The binder covers a mostly helical surface of a HEPN domain-containing protein, where arginines and lysines mingle with acidic, polar and hydrophobic side chains. It is an antibody Fv, numbered sequentially along each chain. All structures and binding effects here are computed, presumably reasonable guesses rather than measurements.

Target: MNHHDEASLRSAISRAYYGVFCISRNKKDFKNYKLKKGENIHRIIINKYKNSHDNNEKIVGKYLDDLRRNRNYSDYDEDKTIDFELAQRVLIKTKKILDNLGIKL

Starting binder: VH: QVQLQQSGTELKKPGASVKISCKATGYTFTGFYMEWIKQRPGHGLEWIGEIDPSNGNTNYNENFKGKATFTANTSSNTVYMQLSSLTSEDSAVYYCARPYGDIPFKYWGQGTLVTVSA VL: DIVMTQSQKFMSTSVGDRVSVTCKASQNVFEFLAWYQEKPGQSPKTLIYSASYRVSGVPDRFTGSASGTDFTLTITNVQSEDLAEYFCQQDFDEPLTFGGGTKLEIK

Each candidate is built on and compared with the reference, the best design so far.

## Candidate 1

The heavy-chain swaps are G31A, Y33F and N57D. G31 grazes target R69 to N72, Y33 lies against and hydrogen-bonds to target R68 and R69, and N57 brushes target N40. After these swaps, the binder is predicted to bind tighter, and all three enter the reference. A31 rests against target N72, D57 hydrogen-bonds to target N40, and F33 keeps the ring contacts and backbone bond, suggesting the hydroxyl is dispensable. No swap can be credited alone.

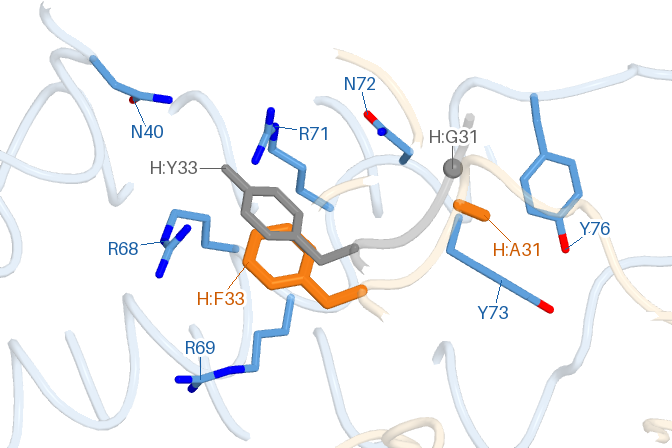
Heavy-chain G31A and Y33F near target R68, R69 and N72, with old side chains gray, new ones orange and target residues blue. Each close-up shows one of several predicted models, with close polar atoms joined by dashes; the description keeps to bonds found in a majority of the models.

## Candidate 2

Heavy-chain G101D replaces a glycine whose backbone hydrogen-bonds to target N70. In this variant, the predicted hold on the target is essentially unchanged, and the reference stays. D101 keeps that bond and forms salt bridges with target R89 and K93, but light-chain Y49 loses its bond to R89. The cost of stripping water from the charges may offset the gain.

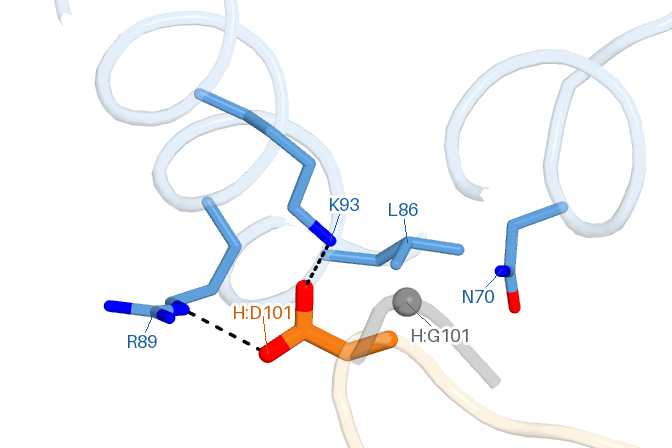
Heavy-chain G101D with target N70, L86, R89 and K93.

## Candidate 3

Heavy-chain T28N alters a residue that skims target Y76 and K80. It renders the binder neither more nor less potent in the prediction and is dropped. N28 only grazes target N72, so this position seems peripheral.

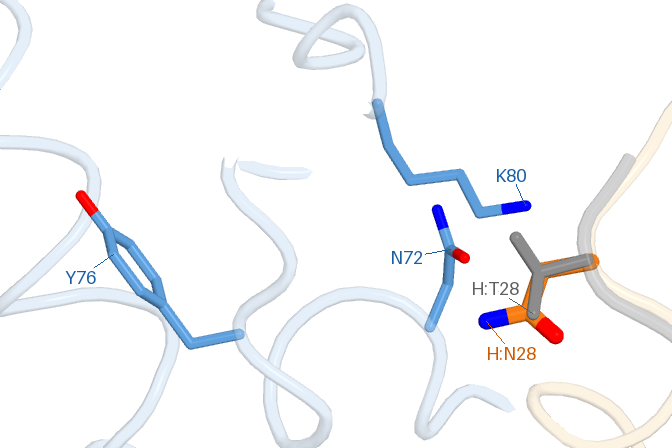
Heavy-chain T28N with target N72, Y76 and K80.

## Candidate 4

The heavy-chain swaps are N59Q, Y100E and G101I. N59 rests against target R43, Y100 contacts target D83, E85 and L86, and G101 offers its backbone to target N70. The binder is predicted to hold on more tightly than the reference does, and all three are kept. Q59 hydrogen-bonds to target R43, E100 pairs with target R89, and I101 nestles against target L86, R89 and V90. Matching charge and covering a hydrophobic patch plausibly help, though their shares are unknown.

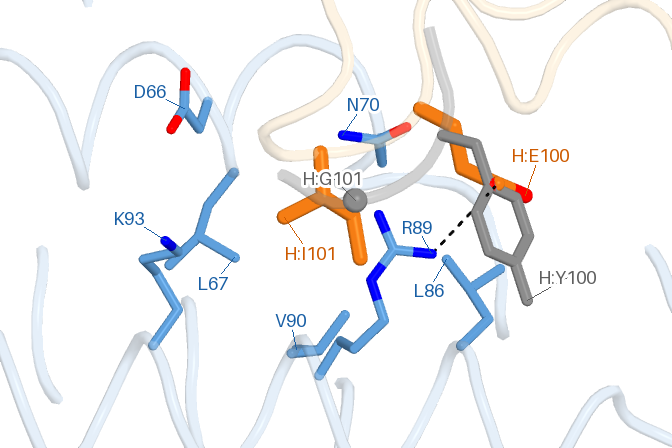
Heavy-chain Y100E and G101I with target N70, L86, R89 and V90.

## Candidate 5

The heavy-chain swaps are Y27S, A31V and I101V. Y27 brushes target K80, A31 skims the stretch around target N72, and I101 meets target N70, L86, R89 and V90. Carrying these, the binder is expected to be no different in strength, so the reference stands. S27 and V31 settle against target K80 and Y76 respectively, perhaps compensating for the shorter V101, which keeps only target N70.

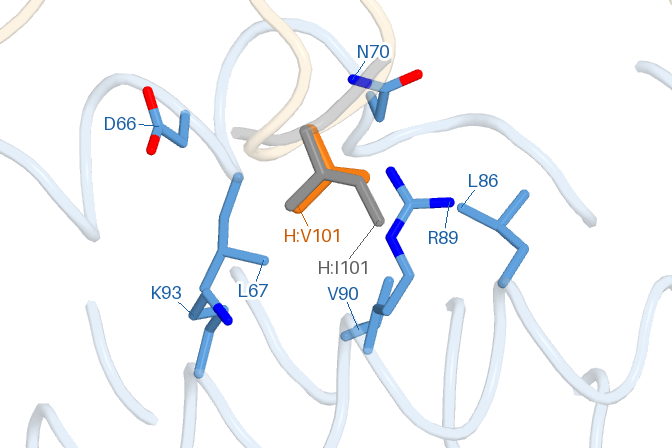
Heavy-chain I101V with target N70, L86, R89 and V90.

## Candidate 6

Heavy-chain F33Y and E100L accompany light-chain E94Q. F33 lies against target R68 and R69, E100 pairs with target R89, and E94 with target R69. After these swaps, the binder is predicted to bind more loosely, and none is kept. Y33 regains its hydrogen bond to target R68, but neutral L100 and Q94 cannot form salt bridges. Lost charge pairing may be responsible, though no swap is isolated.

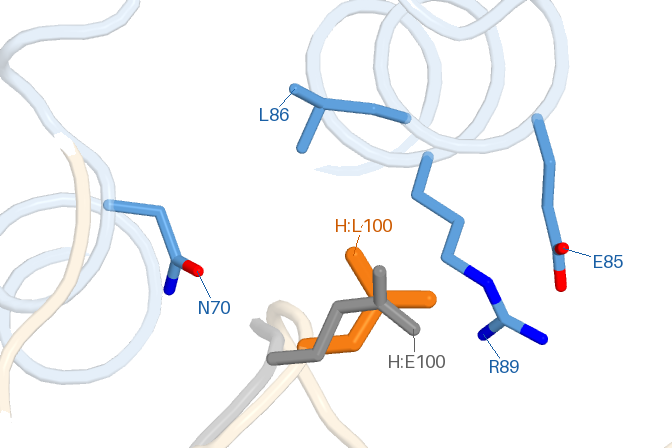
Heavy-chain E100L with target E85, L86 and R89.

## Candidate 7

Light-chain A51I changes a residue with no lasting target contact. In this variant, the modelled hold is about the same, and the reference stays. I51 is also out of reach, which probably explains the indifference.

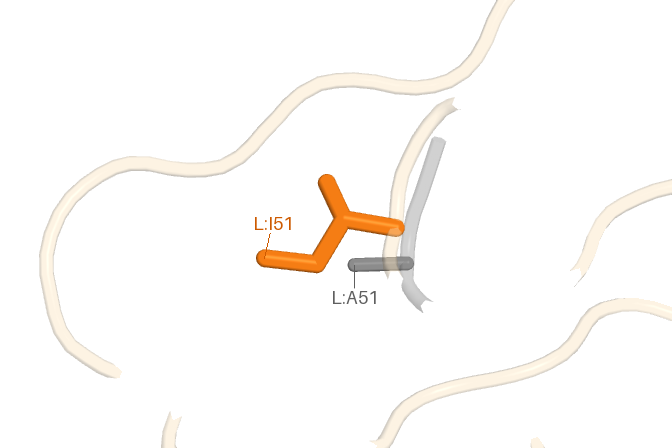
Light-chain A51I, with no target residue close enough to draw.

## Candidate 8

Light-chain E94R reverses a charge that pairs with target R69 and sits near target D65. It leaves predicted potency about level and is not adopted. R94 pairs with D65 but faces target K50, R68 and R69. Heavy-chain E35 and E50 lose their salt bridges, while light-chain D91 picks up target R69. In these mixed surroundings, gains and losses may cancel.

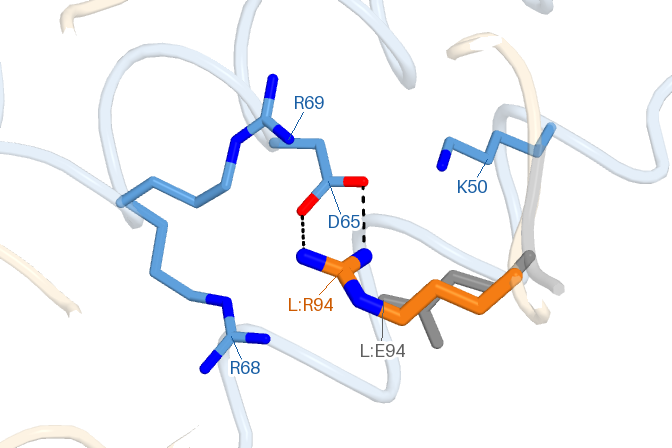
Light-chain E94R with target K50, D65, R68 and R69.

## Candidate 9

Heavy-chain Y27L and D102Y accompany light-chain E31L. Y27 grazes target K80, D102 forms salt bridges with target R89 and K93, and E31 brushes target Y63. The binder is expected to hold on far more loosely than the reference, which stays. No reliable binding arrangement emerges, so new contacts cannot be read. Removing the charge of D102 is one possible cause.

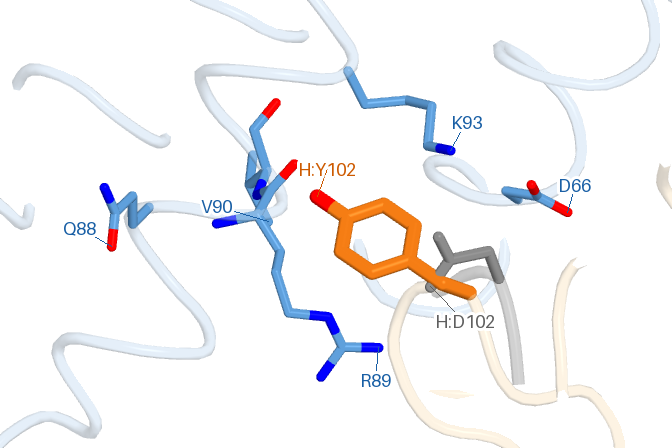
Heavy-chain D102Y, laid onto the earlier design's pose, with target D66, R89 and K93.

## Candidate 10

Heavy-chain D102R alone replaces the aspartate paired with target R89 and K93. Carrying it, the binder is predicted to be much weaker than the reference, and the swap is dropped. The binder shifts, with R102 lying against target Y63 and D66 and close to the positive K93. Trading attraction for repulsion is the likely reason.

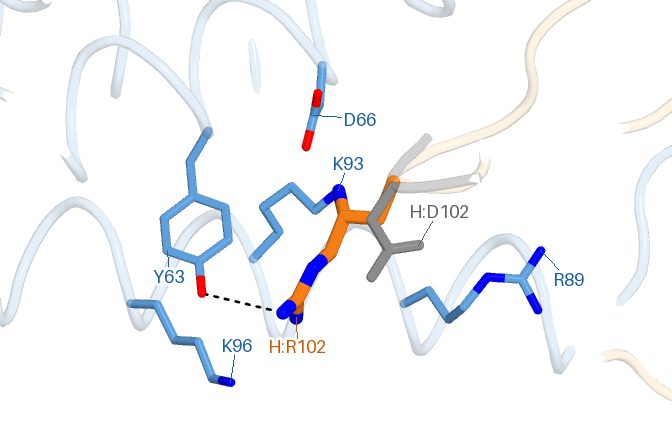
Heavy-chain D102R with target Y63, D66, R89 and K93.

## Candidate 11

The heavy-chain swaps are T28M, D102H and K106D. T28 rests against target Y76, D102 pairs with target R89 and K93, and K106 sits near the like-charged R89. After these swaps, the binder is expected to bind far more loosely, and the reference stays. M28 keeps its contact and D106 has none. H102 hydrogen-bonds to target K93, which seems a poor substitute for salt bridges.

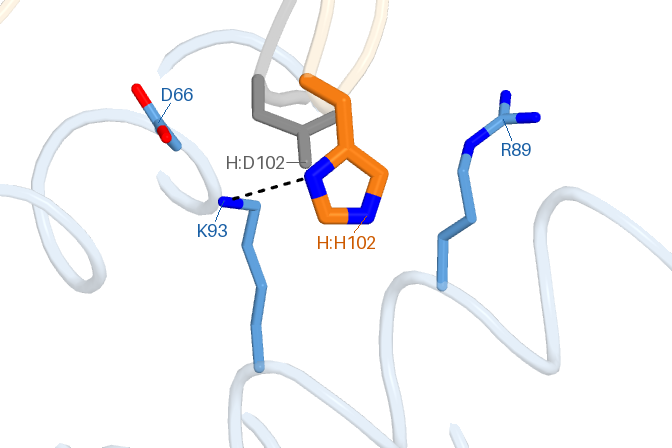
Heavy-chain D102H with target D66, R89 and K93.

## Candidate 12

Heavy-chain I101Q and D102K accompany light-chain E94Y. I101 covers target L86 and V90, D102 pairs with target R89 and K93, and E94 with target R69. In this variant, the predicted hold is much weaker, and nothing is kept. Y94 hydrogen-bonds to target D65, Q101 leaves the hydrophobic patch, and K102 lies against target K93. Another charge reversal at heavy-chain position 102 is the leading suspect.

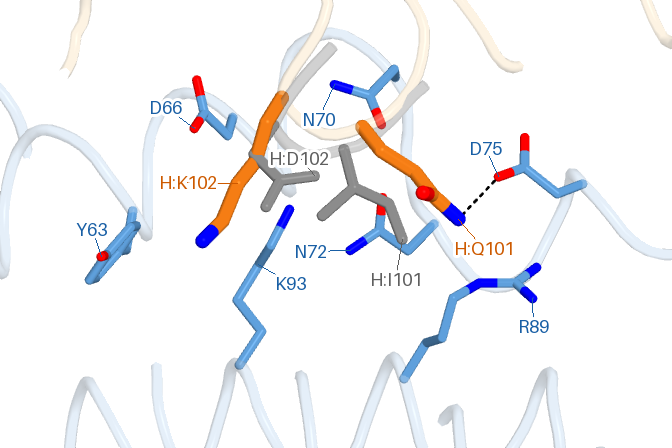
Heavy-chain I101Q and D102K with target N70, R89 and K93.

## Candidate 13

Heavy-chain E50L and D102N accompany light-chain D93V. E50 pairs with target R68 and R69, D102 with target R89 and K93, and D93 with target K50. These swaps render the binder far less potent in the prediction and are discarded. N102 keeps a hydrogen bond to target K93, while L50 and V93 make little or no contact. Neutralizing acids opposite basic residues probably explains the drop.

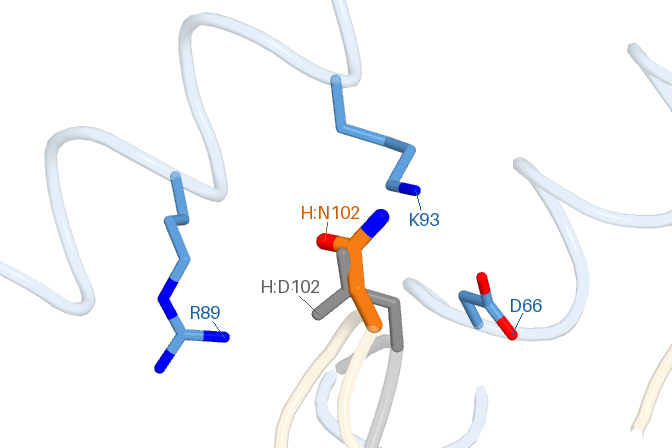
Heavy-chain D102N with target D66, R89 and K93.

## Candidate 14

Heavy-chain D52L replaces an aspartate paired with target R71. The binder is predicted to hold on more loosely than the reference, which stands. L52 finds no stable partner, and heavy-chain F32 and F33 lose contacts along target R68 to N70. The salt bridge may help seat the neighboring loop.

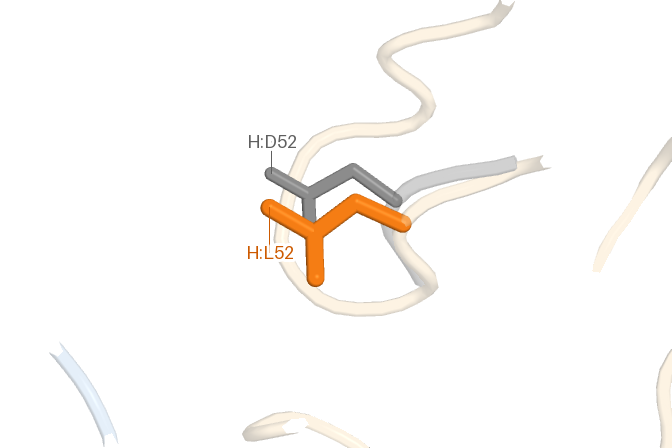
Heavy-chain D52L, with the old binder laid onto the new pose and no target residue close enough to draw.

## Candidate 15

Heavy-chain F32S replaces a ring lying against target N70, Y73 and L86. Carrying it, the binder is expected to be stronger, and it becomes the reference. S32 hydrogen-bonds to target N70, and the backbones of heavy-chain T30 and A31 now bond to target R71. A small polar residue seems to let the loop settle closer, outweighing lost salt bridges to target R68 and R69.

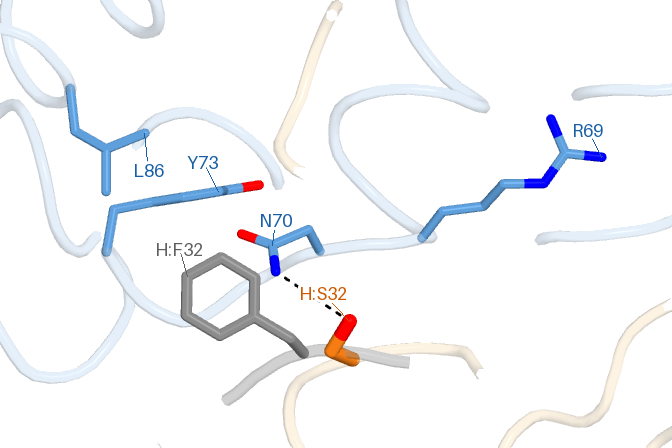
Heavy-chain F32S with target R69, N70, Y73 and L86.

## Candidate 16

Heavy-chain S32G and D102E accompany light-chain D91G. S32 hydrogen-bonds to target N70, D102 pairs with target R89 and K93, and D91 with target K62. After these swaps, the binder is predicted to bind more loosely, and the reference stays. E102 preserves the salt bridges, so the cost may lie with the glycines: G32 loses the bond to target N70, and G91 keeps only a backbone bond to target K62.

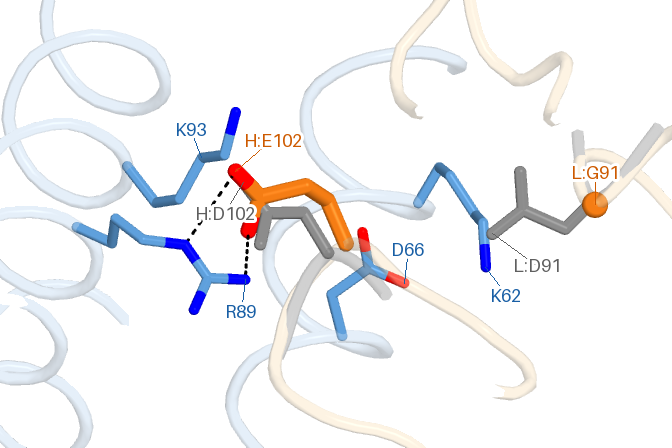
Heavy-chain D102E and light-chain D91G with target K62, D66, R89 and K93.

## What the target wants

The best design is candidate 15, predicted to bind far more tightly than the start. It carries heavy-chain G31A, F32S, Y33F, N57D, N59Q, Y100E and G101I.

Final binder: VH: QVQLQQSGTELKKPGASVKISCKATGYTFTASFMEWIKQRPGHGLEWIGEIDPSNGDTQYNENFKGKATFTANTSSNTVYMQLSSLTSEDSAVYYCARPEIDIPFKYWGQGTLVTVSA VL: DIVMTQSQKFMSTSVGDRVSVTCKASQNVFEFLAWYQEKPGQSPKTLIYSASYRVSGVPDRFTGSASGTDFTLTITNVQSEDLAEYFCQQDFDEPLTFGGGTKLEIK

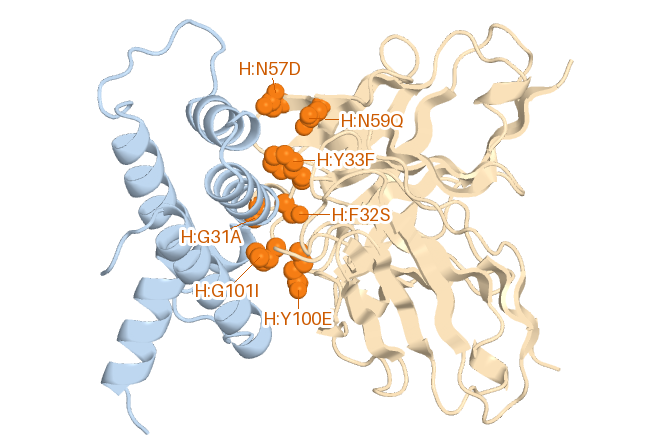
The final complex, with the target pale blue, the binder pale orange and side chains that differ from the start as orange spheres.

The predictions favor acids facing the target's basic residues, above all heavy-chain D102 against target R89 and K93. Every candidate removing that charge is predicted to bind far more weakly, although only D102R is tested alone. Heavy-chain D52 also earns its place opposite target R71. With less direct evidence, the predictions favor heavy-chain E100 at target R89, heavy-chain E50 at target R69 and light-chain D91 at target K62.

Between the charges, they favor a small hydrogen-bonding side chain at heavy-chain 32 for target N70 and, more tentatively, a hydrophobic one at heavy-chain 101 for target L86 and V90. Aromatic rings complete the modelled interface: heavy-chain F33 against target R68 and R69, and light-chain F30, F32 and F92 along target N55 to Y63.

Heavy-chain 28 and light-chain 51 and 94 appear tolerant. The predictions argue against a neutral or positive residue at heavy-chain 102, a hydrophobic replacement for heavy-chain D52, and a bulky ring at heavy-chain 32.